A binder for this site on a nucleotidyltransferase from a Planctomycetota bacterium had to cover a chemically mixed, mostly helical surface. Small and hydrophobic side chains lay among amides, acids and bases, so the problem was to bury the nonpolar parts without stranding a polar group or crowding like charges together. The structures and all effects on binding came from computational prediction, not from measurement.

The target sequence: MRLDLTNLGNAVDSLEAALKALGSCQGESFSVEIRETIKAGVVQNFEISYEMGWKFMKRWITGKLGTAALEGLSRKELFRLAGENGFIDNVEGWILFHHLRNQTTHTYSSDRADEVLDASPNLLSACRKLYQVIAKDND

The starting design, an 89-residue minibinder: MKEEKLKKFRKFLSKIFSNFIKIIKNGKLSPEQRKILIEFLKARLKLLSSQNNDIVTDFFANRFGLEPKDVDKEYKKIVKKAEKKLKKQ

Folding the sequences together gives this model.
């Protein structure tokens, strides 16, 4: 079974670049407006990378185990199934990403944005691992 | 109303791309800071311009209450415009 990993890879690259931009703008010559724009970009890349991650995870499981394995599963149950099959190694992390993703649609509060920003490096790592798992076994 | 939603989406895209390009061109940036911001914008343009990017299209369609084809049309326009502006740098 073979998946086209281009869009997952592009999401990983975009999230990584956003995090580098965030790290470079701390307290220096960037205006508040620029820093907030970079932060919004990280939050958005978190959201897209999460969507890429769980949807590619679902596509991979469908190819390996068949469509019936996924019938009636919640998102959390999807992550547990992926963990049981060795496709991801941090089920609790993915459950946290899911929770944070559901909160981010209209992030006005700094507290919720900060939680997403704090989780973004872990999402990057998780998506990168998923990419590597698929790429190793991809036809 | 569809036109109001499209206007909102266009404003969002303009804020992301046009403001960043202005910063890159006109901002007081070290060479390293400029490079990092250019790489950020390029990676995002690559993600949005990829073929078969249904996940990204659906993400924005759901966020703005738009049809996927309208989202695809709009961000392809802004991506093309952003790419042209980066080349003239």
């Amino acid at each position: 079974m073979r998946l086209d990993l281009t869009n997952l890879g592009n999401a990983v690259d975009s999230l990584e670049a956003a995090l580098k931009a965030l790290g470079s703008c701390q307290g220096e010559s960037f205006s508040v407006e620029i820093r907030e724009t970079i932060k919004a970009g990280v939050v958005q890349n978190f959201e897209i990378s999460y969507e890429m991650g769980w949807k590619f995870m679902k596509r991979w499981i469908t190819g390996k185990l068949g469509t019936a394995a996924l019938e009636g599963l919640s998102r959390k149950e999807l992550f547990r199934l992926a963990g049981e099959n060795g496709f991801i190694d941090n089920v609790e992390g993915w459950i946290l990403f899911h929770h944070l993703r559901n909160q981010t649609t209209h992030t006005y509060s700094s507290d919720r944005a900060d939680e997403v920003l704090d989780a973004s490096p872990n999402l990057l790592s998780a998506c990168r691992k998923l990419y590597q798992v698929i790429a190793k076994d991809n036809d | 109303m569809k036109e109001e939603k499209l206007k909102k989406f266009r404003k969002f895209l303009s804020k992301i791309f046009s403001n960043f390009i202005k910063i890159i061109k006109n901002g007081k940036l070290s060479p390293e800071q400029r490079k990092i911001l250019i790489e950020f914008l390029k990676a995002r343009l690559k993600l949005l311009s990829s073929q078969n990017n249904d996940i990204v299209t659906d993400f924005f369609a759901n966020r703005f209450g738009l049809e996927p084809k309208d989202v695809d049309k709009e961000y392809k326009k802004i991506v093309k415009k952003a790419e042209k502006k980066l080349k003239k740098q």

The binder met the target with three helices and the loops between them. Each step made a pair of replacements in the working design, meaning the best one so far. Replacements always refer to the binder.

With Q33->E/N52->Q in place, the binder appeared in the prediction to fall far short of the starting design. In helix 2, the new glutamate kept the hydrogen bond to target S29 and the packing against F30. Loop residue 52 still reached target N7 through a backbone hydrogen bond. These contacts did not explain the loss.

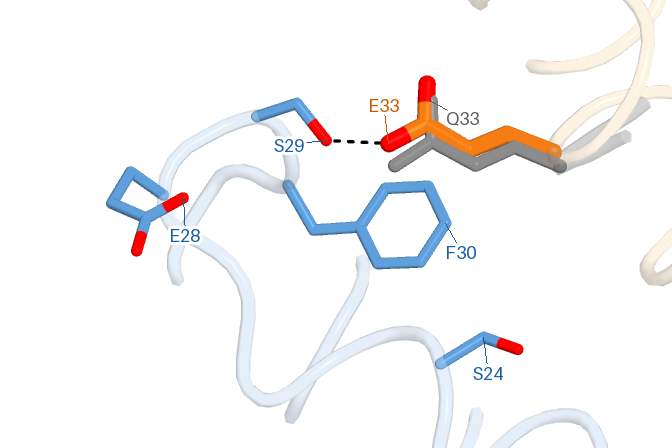
Q33->E near target S24, E28, S29 and F30, with the old side chain gray, the new one orange and the target's residues blue. These views use one predicted model apiece and draw its polar contacts as dashes; only those that persist from model to model count as bonds in the text.

Introducing A43->L/F59->Q gave much looser predicted binding. The leucine in helix 2 extended alanine's contact with target S14 to D13 and A17. In helix 3, however, F59 had lain across target Q44, E47 and I48, and glutamine offered only a hydrogen bond to E47. Binder D54 also lost its salt bridge to target R59. Giving up the ring's nonpolar surface was the likelier cost.

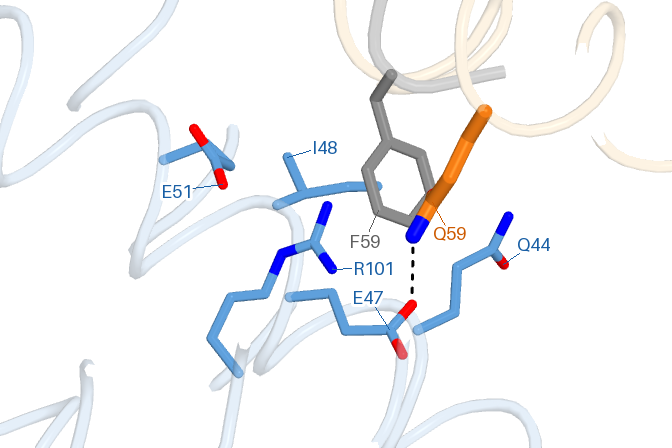
F59->Q with target Q44, E47, I48, E51 and R101.

For L29->H/F59->P, computed affinity dropped sharply. Histidine still rested on target F30, as the loop leucine had, but proline touched only target E47 and the whole binder shifted. Proline lacks a backbone NH and may have distorted helix 3 as well as shrinking its contact.

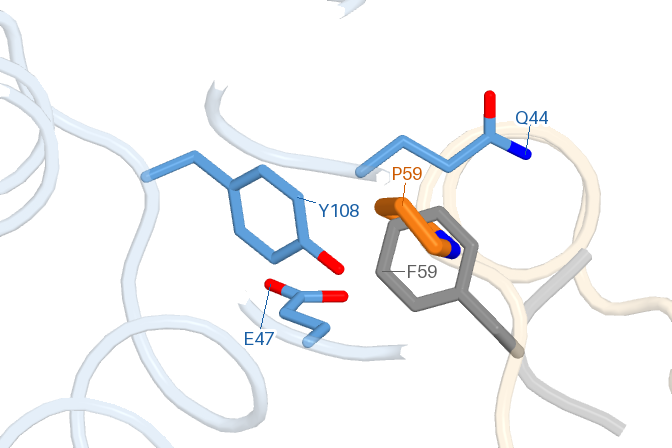
F59->P with target Q44, E47 and Y108, the old binder laid onto the new pose.

With E39->A/S50->I, modelled binding was weaker than for the working design. Position 39 only grazed target A17 either way. Loop residue S50 had hydrogen-bonded to target N7 and N10, whereas isoleucine merely leaned on N10, and binder N52 lost its backbone bond to N7. These target amides probably preferred a polar partner.

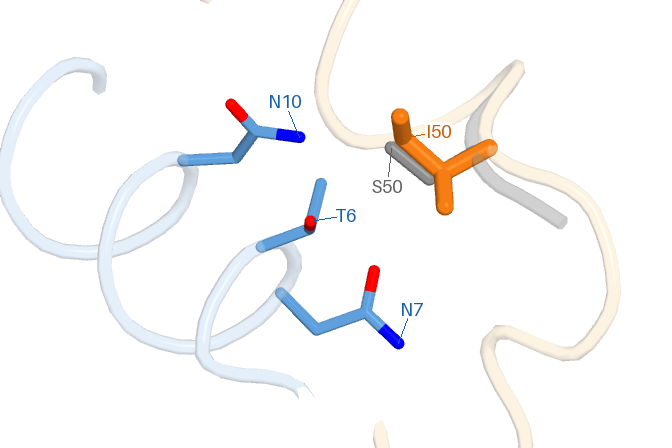
S50->I with target T6, N7 and N10.

When I36->H/F40->I was applied, the target's hold on the binder was expected to weaken greatly. Both positions lay in helix 2. I36 had covered target K20, A21 and S24, while histidine kept only A21. Isoleucine at 40 retained target A17, A18 and A21 but no longer reached G41. Such small residues leave room for a broad hydrophobic side chain, and both replacements thinned the coverage.

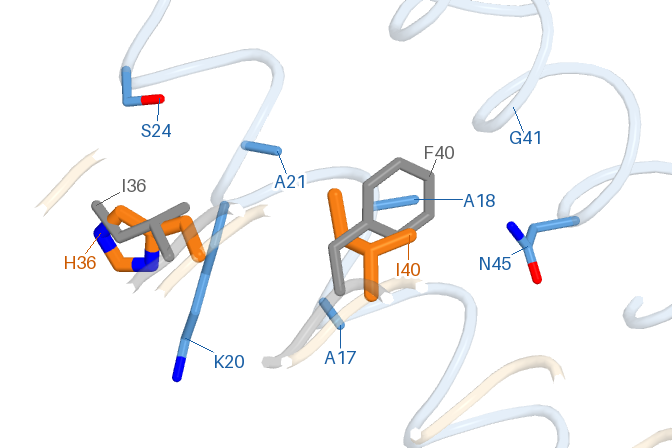
F40->I and I36->H with target A17, A18, K20, A21, S24 and G41.

The binder carrying F20->L/F40->L appeared in the model to match the working design, so it was not kept. In helix 1, F20 had packed against target T37 and I38, and leucine made no lasting contact. L40 held only target A17 and A18. Binder I23 and L37 picked up T37 and I38, perhaps compensating. Neither ring seemed essential, so the previous loss could not simply be blamed on removing F40.

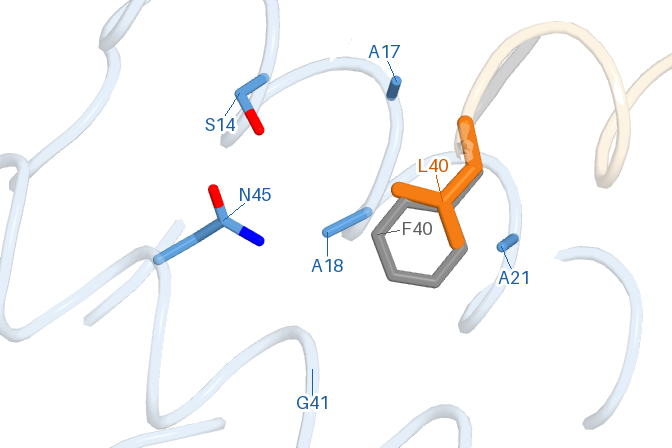
F40->L with target A17, A18, A21 and G41.

Introducing Q51->S/F59->R loosened predicted binding severely. Loop residue Q51 had only brushed target N7, so serine gave up little there. Arginine abandoned the ring's packing on target Q44, E47 and I48 and put a positive charge near target R101. Lost burial and repulsion were both plausible causes.

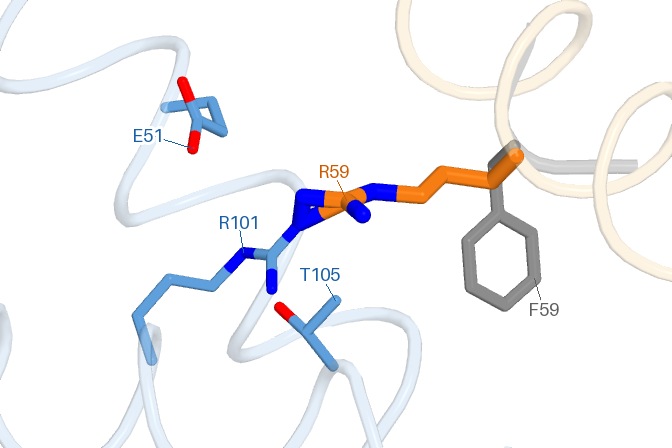
F59->R with target E51, R101 and T105, the old binder laid onto the new pose.

The E39->V/N53->Y variant had far lower computed affinity. Valine, like glutamate, scarcely met target A17. Loop residue N53 had rested against target N7, and tyrosine found no stable partner. That small change hardly accounted for the result, although asparagine may have helped shape the turn into helix 3.

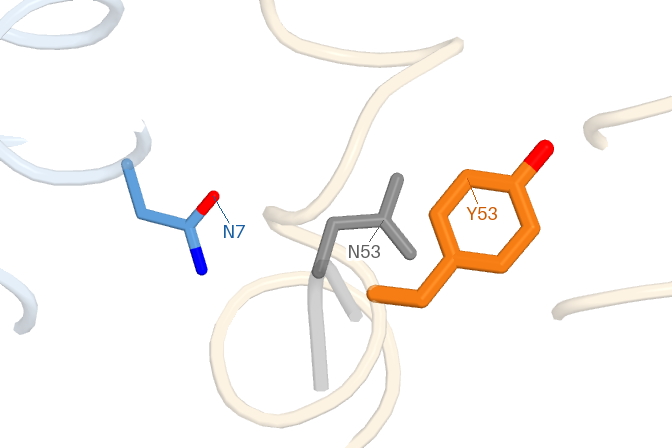
N53->Y beside target N7.

With I23->E/A43->K, predicted binding was stronger, and this became the working design. Alanine had touched only target S14, while lysine lay along D13, S14 and A17 and formed a salt bridge with D13. The earlier leucine had covered the same residues but could not pair with the acid. In helix 1, E23 kept isoleucine's contact with target I34, though it sat close to the like-charged target E33. Lysine looked the likelier contributor, but it was not tested alone.

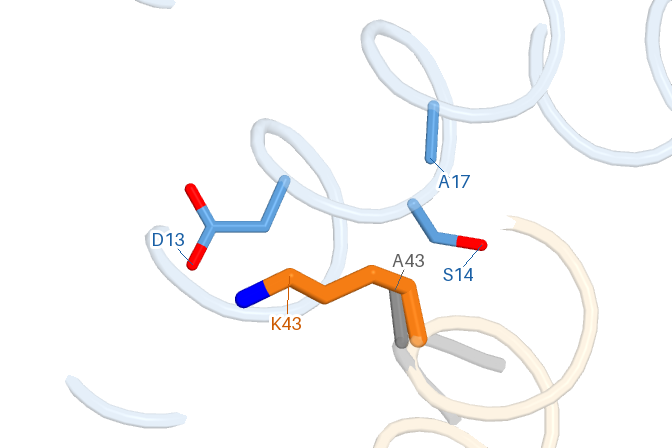
A43->K with target D13, S14 and A17.

Once R44->Y/R63->K was applied, the interaction was expected to strengthen, and both replacements were carried forward. Tyrosine in helix 2 preserved arginine's hydrogen bond to target Q44 and also packed against it. In helix 3, R63 had by then been paired with target E47, which lysine barely reached. Helix 1 engaged further, with binder K15 forming a salt bridge to target E33 and binder N19 hydrogen-bonding to target T37. The gain may therefore have been partly indirect.

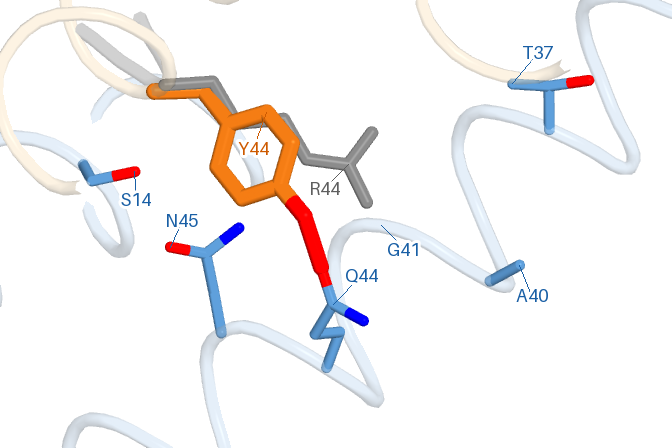
R44->Y with target T37, A40, G41, Q44 and N45.

With L47->M/F59->I, the binder appeared computationally level with the working design, which stayed unchanged. Methionine in helix 2 reproduced leucine's packing on target N10, A11, S14 and I48. Isoleucine gave up target Q44 and E47 but kept I48 and added E51. Unlike glutamine, proline and arginine, it still covered I48, suggesting that hydrophobic contact there mattered more than aromaticity.

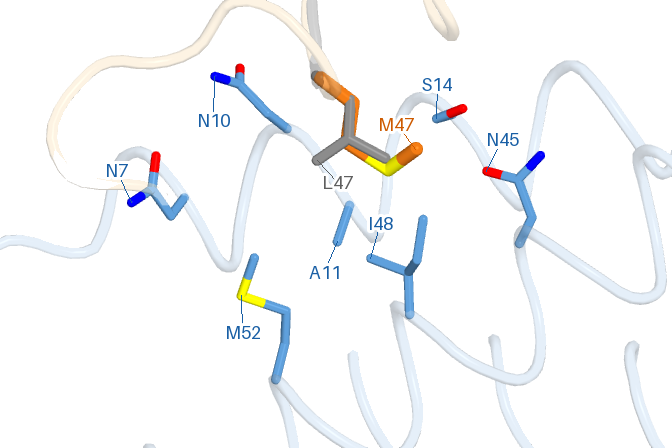
L47->M with target N10, A11, S14, I48 and M52.

Bringing in K43->P/F60->I made modelled binding far looser. Proline kept target S14 and A17 but lost D13, and it risked bending helix 2. In helix 3, F60 had packed on target Q44, which isoleucine hardly reached. The salt bridge from binder K15 to target E33 also disappeared. Either replacement could have been responsible.

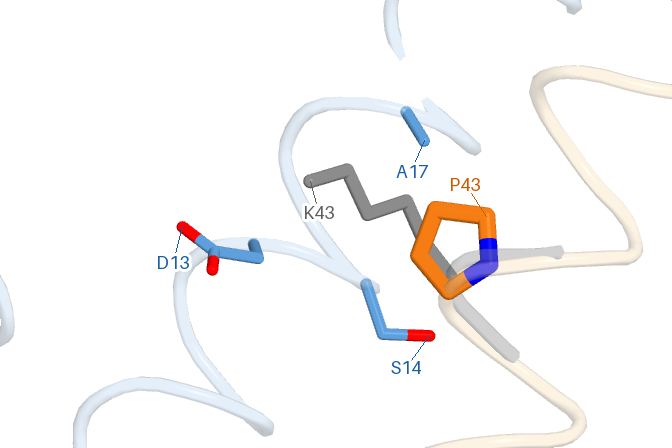
K43->P with target D13, S14 and A17.

For E23->A/I55->V, predicted affinity roughly matched the working design, and neither replacement was adopted. E23 had been hydrogen-bonding to target S31, and alanine kept only the contact with I34. Valine at the start of helix 3 held target E51, M52 and K55 but fell short of F56. The S31 bonds and the reach to F56 both seemed dispensable.

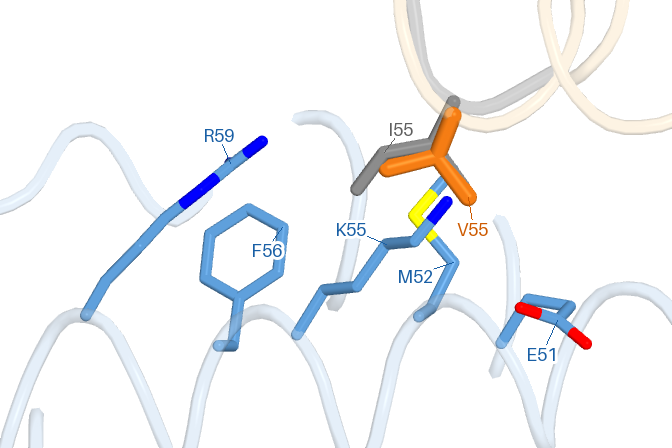
I55->V with target E51, M52, K55, F56 and R59.

With F20->E/I55->L, computed binding was much weaker. Glutamate still touched target I34 and T37, but placed a charge on a largely nonpolar patch, and neighbouring helix 1 contacts with target S31, E33 and T37 fell away. Leucine kept target M52, K55 and F56 while losing E51. The charge was a reasonable suspect, though position 55 may also have preferred the beta-branched shape of isoleucine and valine.

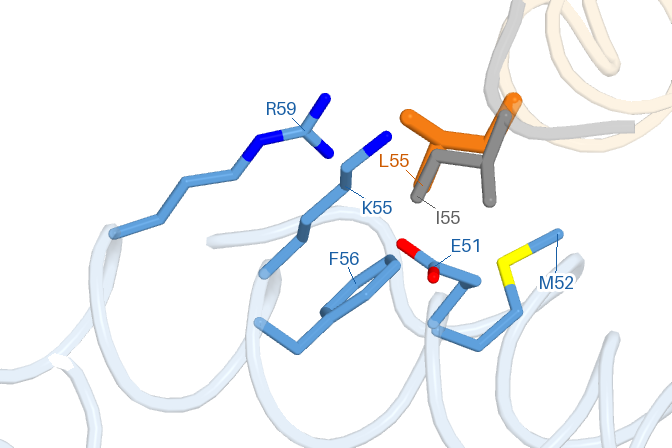
I55->L with target E51, M52, K55, F56 and R59.

When I36->M/L47->W was applied, the interaction was predicted to weaken markedly. Methionine traded target A21 for K20 while keeping S24. Tryptophan made all of leucine's contacts and added target N45 and M52, yet binder K43 lost target S14 and binder K46 lost target N10. The large ring may have propped helix 2 away from the surface despite touching more of it.

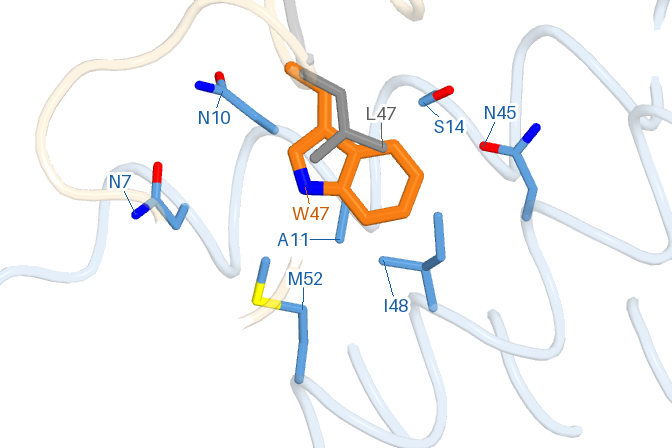
L47->W with target N10, A11, S14, N45, I48 and M52.

With F20->L/F64->Y, the binder appeared in the prediction to outbind the working design and took its place. Leucine kept target T37 and released I34, while position 64 in helix 3 had no lasting target contact with either ring. Binder I16 gained T37, and binder Y44 moved its packing from target Q44 to G41. Since F20->L had earlier been part of a neutral pair, the gain might have depended on Y64 or on the intervening changes. The contacts did not settle it.

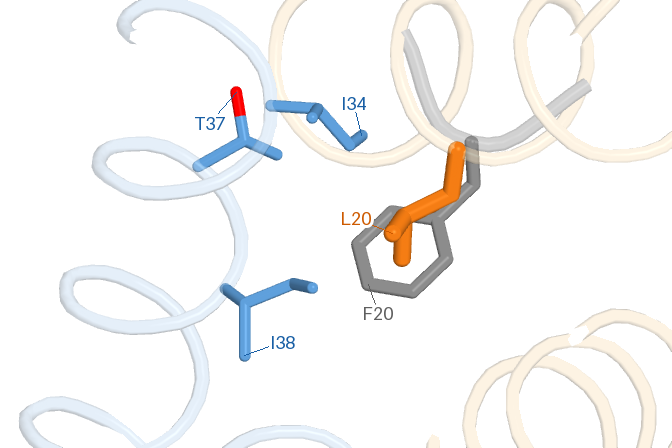
F20->L with target I34, T37 and I38.

Introducing Y44->I/I55->E gave looser predicted binding. Isoleucine lost tyrosine's packing on target G41 and its hydrogen bond to Q44, only skimming S14 and N45. Glutamate gained a salt bridge to target R59 and kept M52 and K55, but lost E51 and F56. The new ion pair apparently did not repay the combined losses.

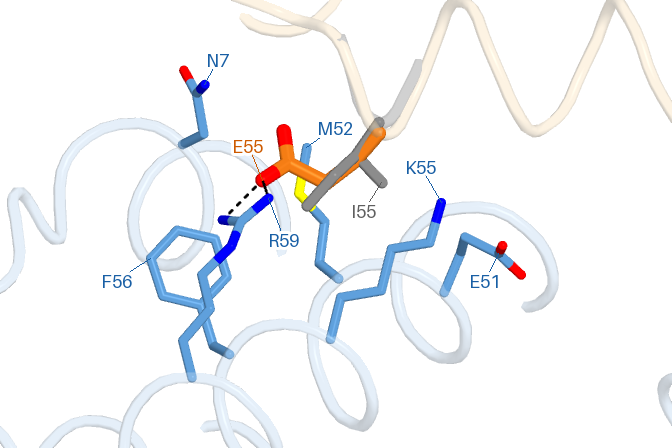
I55->E with target E51, M52, K55, F56 and R59.

The L20->K/F60->L variant showed a steep fall in computed affinity. Lysine made only glancing contact with target I34 and T37, and binder K15 and I16 lost their partners, target E33 and T37. L60, like isoleucine before it, barely reached target Q44. This fitted a preference for no charge at 20 and a ring at 60, without separating the two.

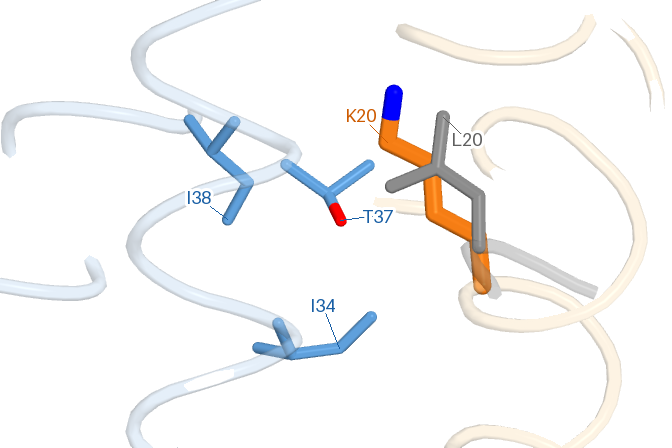
L20->K with target I34, T37 and I38.

The best design overall thus carried F20->L/I23->E/A43->K/R44->Y/R63->K/F64->Y. It was predicted to bind far better than the start, with a confidently modelled interface in which binder K63 did pair with target E47.

Its sequence: MKEEKLKKFRKFLSKIFSNLIKEIKNGKLSPEQRKILIEFLKKYLKLLSSQNNDIVTDFFANKYGLEPKDVDKEYKKIVKKAEKKLKKQ

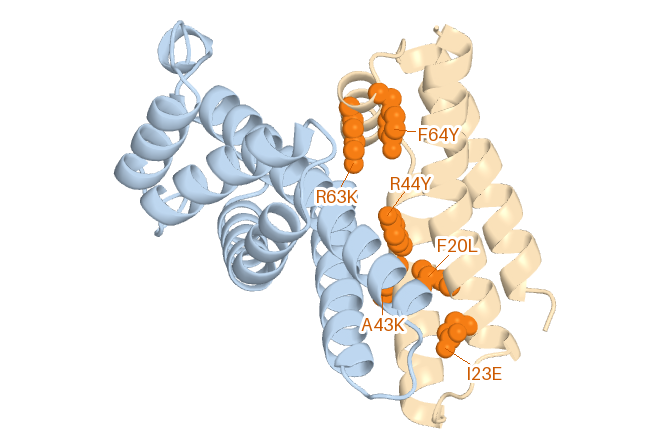
The whole final complex, with the target pale blue, the binder pale orange and the side chains that differ from the start as orange spheres.

The predictions favored a hydrophobic core spread over binder helices 2 and 3, though the pairing of replacements left each individual preference an inference. That core meant isoleucine at 36 and phenylalanine or leucine at 40 over the target's alanines, and leucine or methionine at 47 against target A11 and I48. It continued with isoleucine or valine at 55 on target M52, phenylalanine or isoleucine at 59 on target I48, and phenylalanine at 60 on target Q44. In helix 1, position 20 did best with a hydrophobe beside target T37.

Around the core, the predictions favored polar partners: binder S50 and the loop backbone at target N10 and N7, K43 by target D13, and Y44 at target G41 and Q44. Binder K15, D54 and K63 supplied salt bridges to target E33, R59 and E47. They disfavored proline in the contact helices, charge at 20, 55 or 59, tryptophan at 47, and nonpolar or bulkier residues in the loop facing target N7.